Sequence variation at the interface of a nanobody and a bacterial DUF433 protein

The target was a bacterial DUF433 domain-containing protein: MSSAETTERVPIHTDADGVVRVASTRVTLDTIVAAFDAGATAEEIAQQYPSVALADVYSVITYYLRHQSDVCAYLQKRQQQAATVRQENERRFPPSGVRERLLARRR

The starting binder was a 121-residue nanobody: EVQLLESGGGLVQPGGSLRLSCAASGFTFSYYAMSWVRQAPGKGPEWVSGINRASGLTYYADSVKGRFTISRDNSKNTLYLQMNSLRAEDTAVYYCAKSSYTGNGVTVAYRGQGTLVTVSS

Predicted starting complex, target first:
Amino acid sequence: MSSAETTERVPIHTDADGVVRVASTRVTLDTIVAAFDAGATAEEIAQQYPSVALADVYSVITYYLRHQSDVCAYLQKRQQQAATVRQENERRFPPSGVRERLLARRR
Amino acid sequence: EVQLLESGGGLVQPGGSLRLSCAASGFTFSYYAMSWVRQAPGKGPEWVSGINRASGLTYYADSVKGRFTISRDNSKNTLYLQMNSLRAEDTAVYYCAKSSYTGNGVTVAYRGQGTLVTVSS
């Protein structure tokens, strides 16, 4: 049996263009962070992005929570690159996943 | 129940400044990205600015970039918008908004009365 003390690696990798992606999928770190910051559970995220295992979603969330400065610096660089290259029509508010800035009508 | 209470609006001359505040309660403020939304008279709502949970990432509509600064203080459950170099077209009711997840993506929701900003000579 292995030792009870182990180190688990965060399931992320950086592709040739400098984009951080989850496990062996095309789902970006940006996507997970944006959903989590909107209050999504790991289970909701895994259901929307079924190529990502639930355990990998939890690991990425844990990494974000423990390394917020580094992740935010990375995401800031991504935001600057997107403005230069112009990649998607939802760039004005949290990266990926925001389809509708539906503003709940006041009553 | 989520409650968002905006304040700091008022009448100011073009080129002036205002600082808006939003007191949040009924949810764990530090867990969520937050936004400012404005609605000019007779127009639909317009997203103005957003900030992630830890303040490390901020976003701005092109119409306000360089003039407005969003910030938050998680220890006070408060969101801020510093508005400089105000223009007549910034006249609107400003609302604080909480990010929400619908299972189809991220949306923003606002429920407060808003705070009126009037920029006029």

Residues are numbered sequentially along each chain, rather than by an antibody scheme. The site centred on target residues Ala35 to Ala40, where a helix runs into a loop. The binder's CDR1 and CDR3 loops covered the small side chains there, while CDR2 paired with target Asp37 and reached a helical surface bearing Leu75, Gln76 and Gln79. All structures and binding effects were computed, and none was measured.

In the first step, glycine 105 to serine likely left predicted complex formation unaffected. The CDR3 glycine had only grazed target Gln48, and serine found no lasting partner, so the starting design was retained.

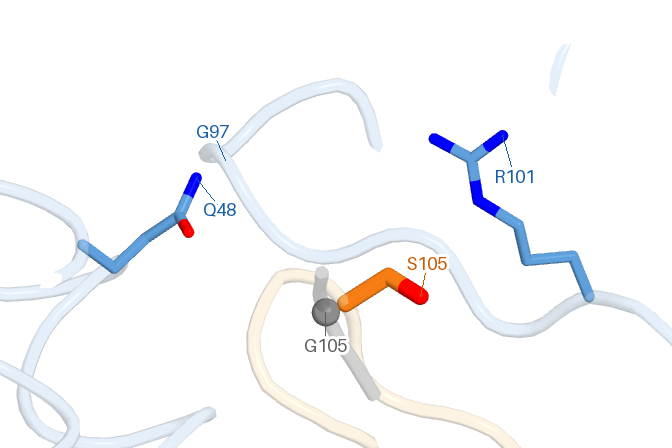
Glycine 105 to serine near target Gln48, with the old side chain in gray, the new one in orange and target residues in blue. Only one of the repeated predictions is pictured each time, with dashes for its possible hydrogen bonds; a bond that most other predictions lack is treated as absent in the text.

Asparagine 52 to glycine, serine 99 to glycine, glycine 105 to arginine and valine 108 to isoleucine, applied together, yielded a far looser predicted binder. Of the original residues, only Ser99 had packed against the target, at Ala38. The variant could not be placed reliably, and no single mutation could be blamed.

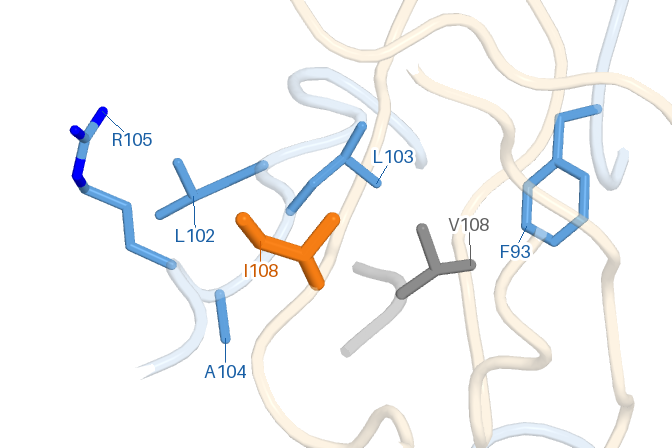
Valine 108 to isoleucine near target Leu102 and Leu103, with the variant laid onto the earlier pose.

For this binder, valine 106 to isoleucine was predicted to be binding-neutral. The longer CDR3 side chain extended its packing from target Ala38 to Ala34 and Ala35, and binder Trp47 met target Pro94. The added contact brought no evident benefit, and valine stayed.

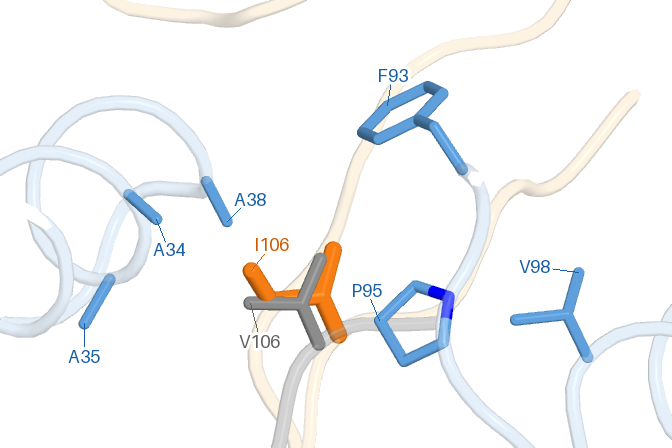
Valine 106 to isoleucine beside target Ala34, Ala35 and Ala38.

Under tyrosine 110 to threonine, computed affinity went down. This CDR3 tyrosine had only brushed target Leu103, Ala104 and Arg106, and the variant's pose was uncertain, so the contacts did not explain the loss.

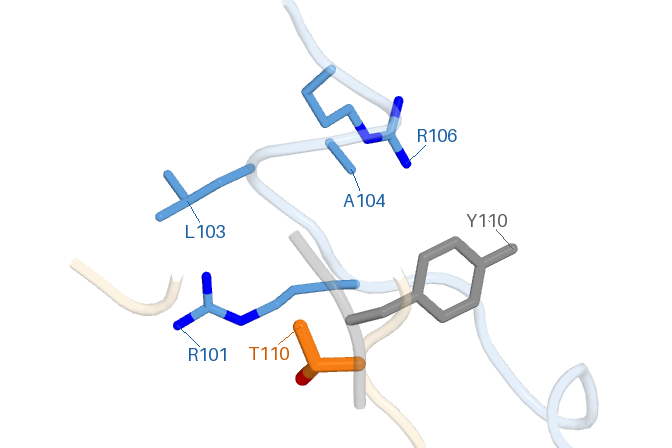
Tyrosine 110 to threonine near target Leu103, Ala104 and Arg106.

Tyrosine 32 to isoleucine likely favored complex formation in the model, and the variant became the best design so far. The CDR1 tyrosine had rested on target Ala38 and Gly39, which isoleucine touched only lightly, while binder Asn52 gained a hydrogen bond to target Tyr64. Removing the bulky ring may have let CDR2 settle more favorably.

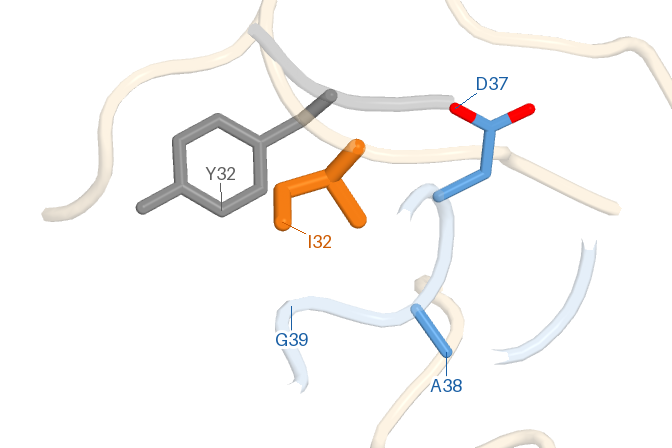
Tyrosine 32 to isoleucine beside target Asp37, Ala38 and Gly39.

Isoleucine 32 to proline, alanine 33 to glycine, leucine 57 to asparagine and tyrosine 101 to phenylalanine, applied to that design, yielded a much looser predicted binder. Binder Ala33 and Tyr101 had made backbone hydrogen bonds to target Asp37 and Ala38, respectively, and binder Leu57 had lain against target Leu75 and Gln76. No dependable pose emerged, but adjacent proline and glycine could have distorted CDR1, and polar asparagine may have suited the target leucine poorly.

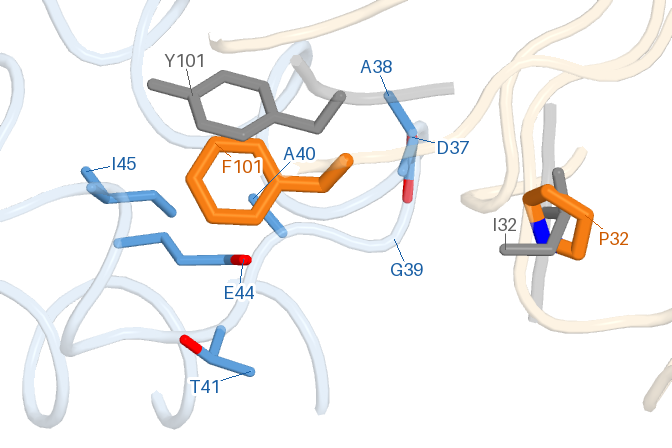
Tyrosine 101 to phenylalanine and isoleucine 32 to proline, laid onto the earlier pose near target Asp37, Ala38 and Glu44.

For the Ile32 binder, valine 106 to proline was predicted to hinder binding. Valine had covered target Ala34 and Ala38, whereas proline kept only Ala38. The pose moved and binder Asn52 lost its bond to target Tyr64, possibly because proline constrained the CDR3 backbone.

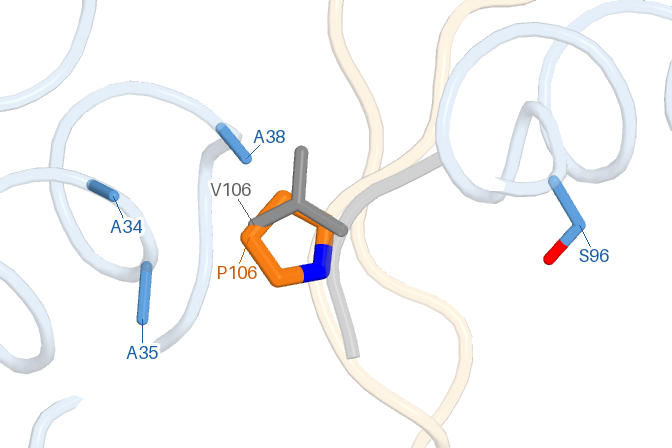
Valine 106 to proline beside target Ala34, Ala35 and Ala38.

Under asparagine 52 to tryptophan, arginine 53 to lysine, tyrosine 101 to tryptophan and valine 106 to asparagine, predicted affinity fell sharply. The step altered the partners of target Tyr64, Asp37 and Ala38 all at once. Without a trustworthy model of the complex, the cause remained unresolved.

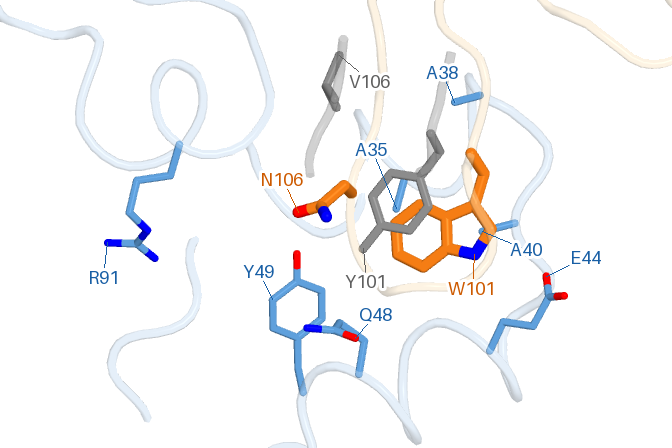
Tyrosine 101 to tryptophan and valine 106 to asparagine near target Ala35, Ala38 and Glu44.

Arginine 53 to asparagine was predicted to strongly disfavor complex formation. The CDR2 arginine had formed a salt bridge with target Asp37, packed against target Phe36 and hydrogen-bonded to its backbone. In a shifted pose, asparagine merely skimmed target Asp37, Tyr64 and Gln68, presumably lacking the reach and charge to replace those interactions.

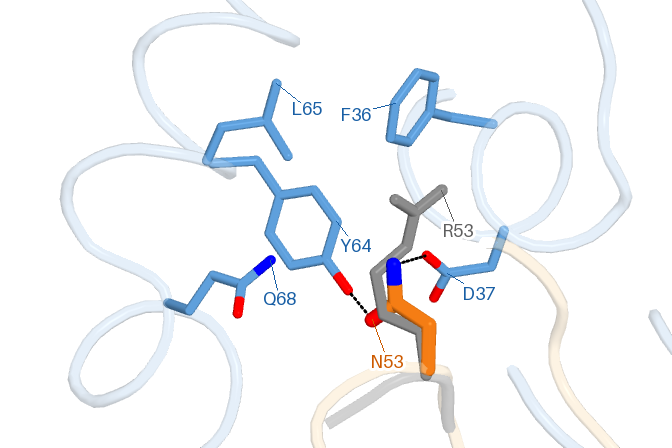
Arginine 53 to asparagine beside target Phe36, Asp37 and Tyr64.

Valine 106 to isoleucine, now applied to the Ile32 design, yielded a binder computed to be about equivalent to the best design so far. Isoleucine added target Ala35 to the existing contacts with Ala34 and Ala38, but valine apparently sufficed and was kept.

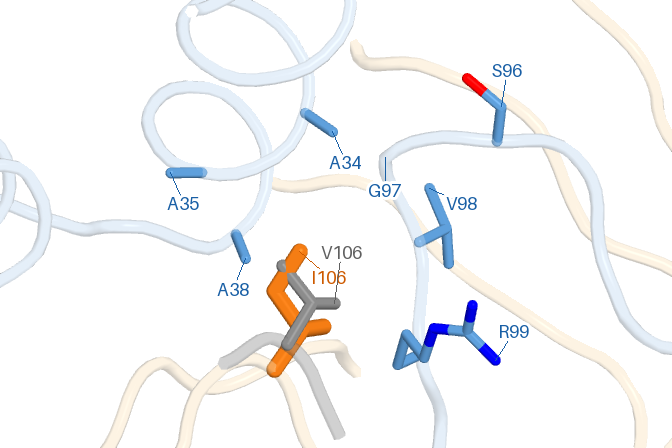
Valine 106 to isoleucine with target Ala34, Ala35, Ala38 and Val98.

For this binder, asparagine 52 to leucine greatly hindered predicted binding, and no reliable pose was found. Leucine is similar in size, but its side chain cannot hydrogen-bond to target Tyr64, which suggested that the polar amide mattered.

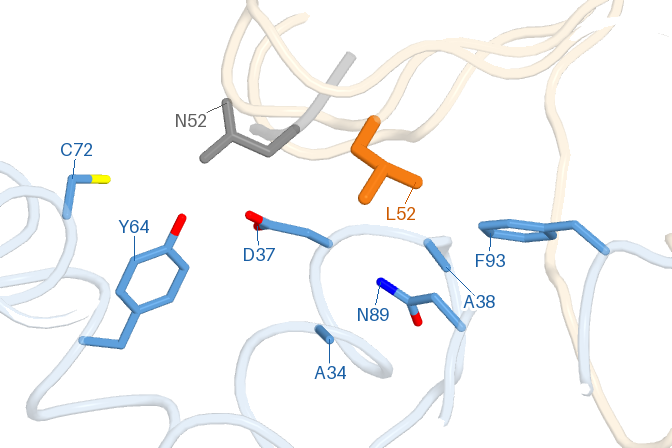
Asparagine 52 to leucine near target Asp37, Tyr64 and Cys72.

Under alanine 54 to glycine, leucine 57 to tyrosine, glycine 105 to arginine and valine 106 to aspartate, modelled affinity dropped steeply. In the altered pose, binder Tyr57 lay on target Ser69, Cys72 and Ala73, away from leucine's former partners, and binder Arg105 engaged target Gln48 and Tyr49. However, position 106 lost its alanine contacts, and binder Asn52 and Arg53 lost their hydrogen bonds to target Tyr64 and Phe36. These losses plausibly outweighed the gains.

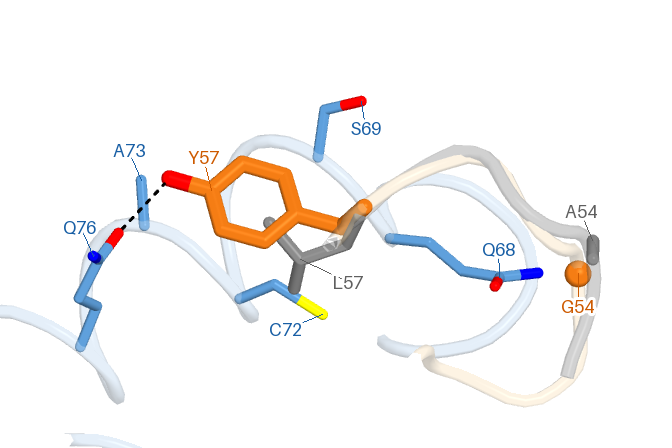
Leucine 57 to tyrosine and alanine 54 to glycine near target Gln68, Ser69 and Cys72, with the old binder laid onto the new pose.

Alanine 54 to tyrosine likely favored complex formation in the model and was carried forward alongside Ile32. Alanine had scarcely reached target Gln68, whereas tyrosine, with a change of pose, packed against target Tyr64, Gln68 and Cys72. Its broad ring probably covered helical surface that a methyl group had left open.

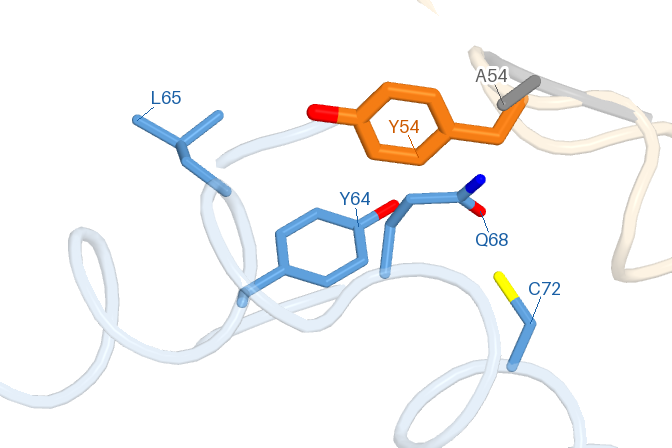
Alanine 54 to tyrosine beside target Tyr64, Gln68 and Cys72.

Tyrosine 59 to lysine, serine 99 to alanine, tyrosine 101 to tryptophan and threonine 107 to glycine together yielded a tighter predicted binder, which became the best design so far. Binder positions 59 and 99 kept their contacts with target Gln79 and Ala38, and position 107 gave up only marginal ones. Binder Trp101 preserved the backbone bond to target Ala38 and the packing on Ala35, Ala40 and Glu44, while trading packing on Ala38 for Gln48. As the pose adjusted, binder Val106 picked up target Ala34 and binder Arg53 lost its hydrogen bond to target Phe36. More nonpolar surface may have suited this alanine-rich patch, although no mutation could be credited alone.

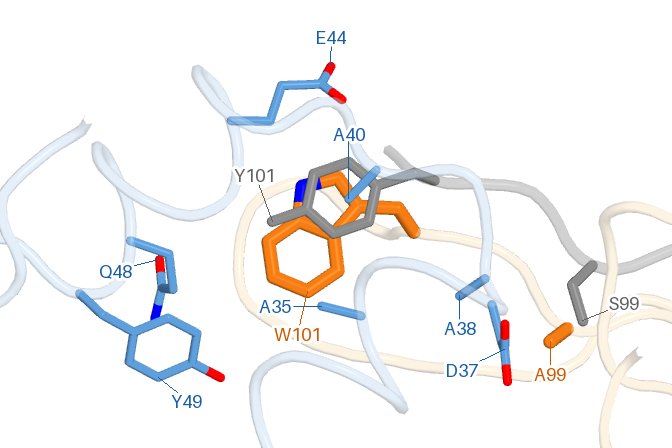
Tyrosine 101 to tryptophan and serine 99 to alanine near target Ala35, Ala38, Glu44 and Gln48.

For the resulting binder, alanine 109 to phenylalanine was binding-neutral in the prediction and was not kept. Alanine had made no persistent contact, and even the large ring only grazed target Leu103, consistent with a peripheral position.

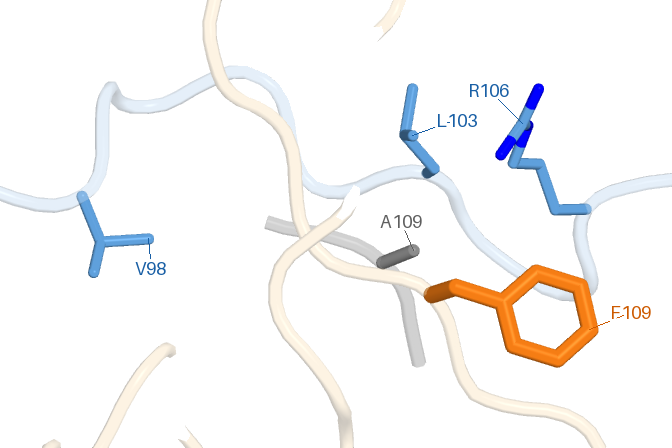
Alanine 109 to phenylalanine near target Val98, Leu103 and Arg106.

Under asparagine 52 to tyrosine, tyrosine 54 to alanine, leucine 57 to tyrosine and tryptophan 101 to tyrosine, expected affinity went far down. The binder repositioned, and all three new tyrosines found packing partners. Yet position 52 no longer hydrogen-bonded to target Tyr64, position 54 retained only target Gln68, and position 101 left target Gln48. The new packing apparently could not compensate.

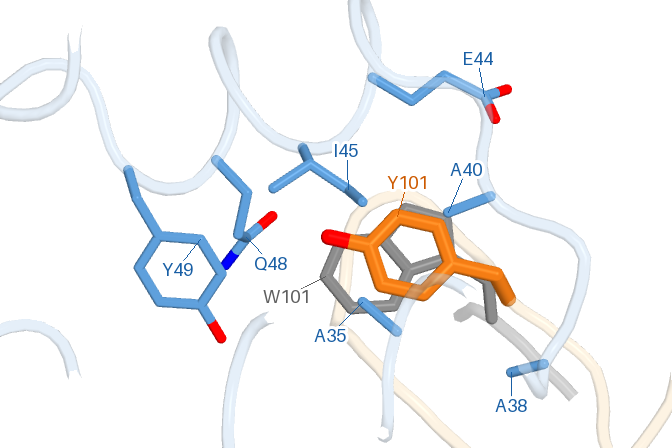
Tryptophan 101 to tyrosine beside target Ala35, Ala40, Glu44 and Gln48.

Asparagine 52 to aspartate, arginine 53 to glycine, leucine 57 to tyrosine and threonine 58 to asparagine were together predicted to disfavor complex formation severely. The complex could not be modelled with confidence. Removing the arginine while adding a negative charge near target Asp37 may have replaced attraction with repulsion.

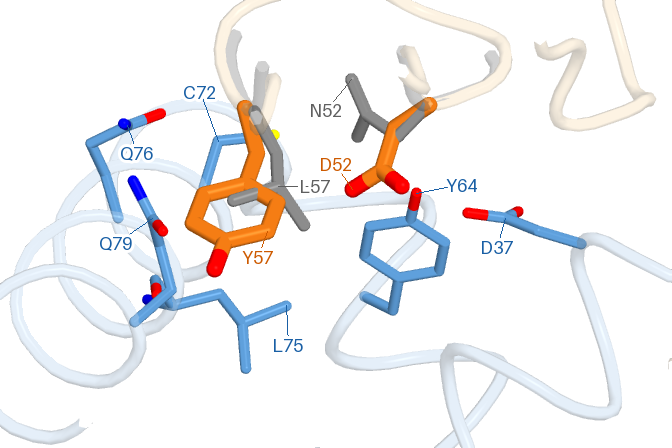
Asparagine 52 to aspartate and leucine 57 to tyrosine, laid onto the earlier pose near target Asp37, Tyr64 and Leu75.

The best design overall carried Ile32, Tyr54, Lys59, Ala99, Trp101 and Gly107, had a confidently modelled interface, and was predicted to bind far better than the start: EVQLLESGGGLVQPGGSLRLSCAASGFTFSYIAMSWVRQAPGKGPEWVSGINRYSGLTKYADSVKGRFTISRDNSKNTLYLQMNSLRAEDTAVYYCAKASWTGNGVGVAYRGQGTLVTVSS

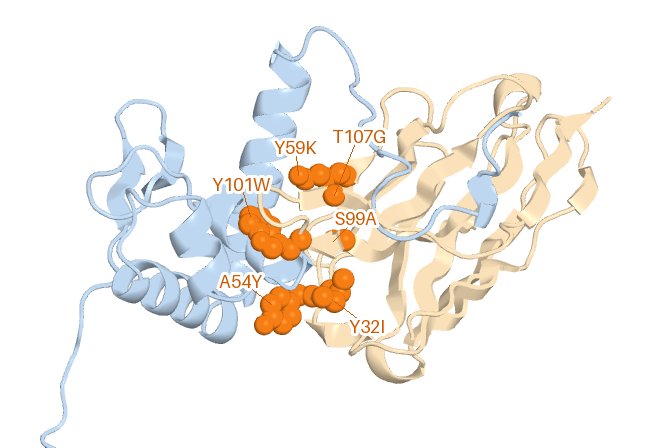
The final complex, with the target in pale blue, the binder in pale orange and side chains that differ from the start as orange spheres.

Taken together, the predictions favored a binder that gripped the end of the target helix through backbone hydrogen bonds, from binder Ala33 to target Asp37 and from binder Trp101 to target Ala38. The target's alanine-rich patch was well served by a small residue at binder position 99, an aromatic ring at 101 and valine or isoleucine at 106, with isoleucine preferred to tyrosine at 32. In CDR2, the favored arrangement was a neutral amide at 52 for target Tyr64, a long, positive arginine at 53 for target Asp37, and tyrosine at 54 across target Tyr64, Gln68 and Cys72. Binder Leu57, the Thr58 backbone and Lys59 continued the interface over target Leu75, Gln76 and Gln79.

The predictions argued most directly against leucine at binder position 52, asparagine at 53, proline at 106 and threonine at 110. Every variant that replaced binder Asn52, Arg53 or Leu57 fared far worse, although Leu57 was never changed alone. Extra contact did not by itself improve predicted binding, and every improved design held both the hydrogen bond to target Tyr64 and the salt bridge to target Asp37.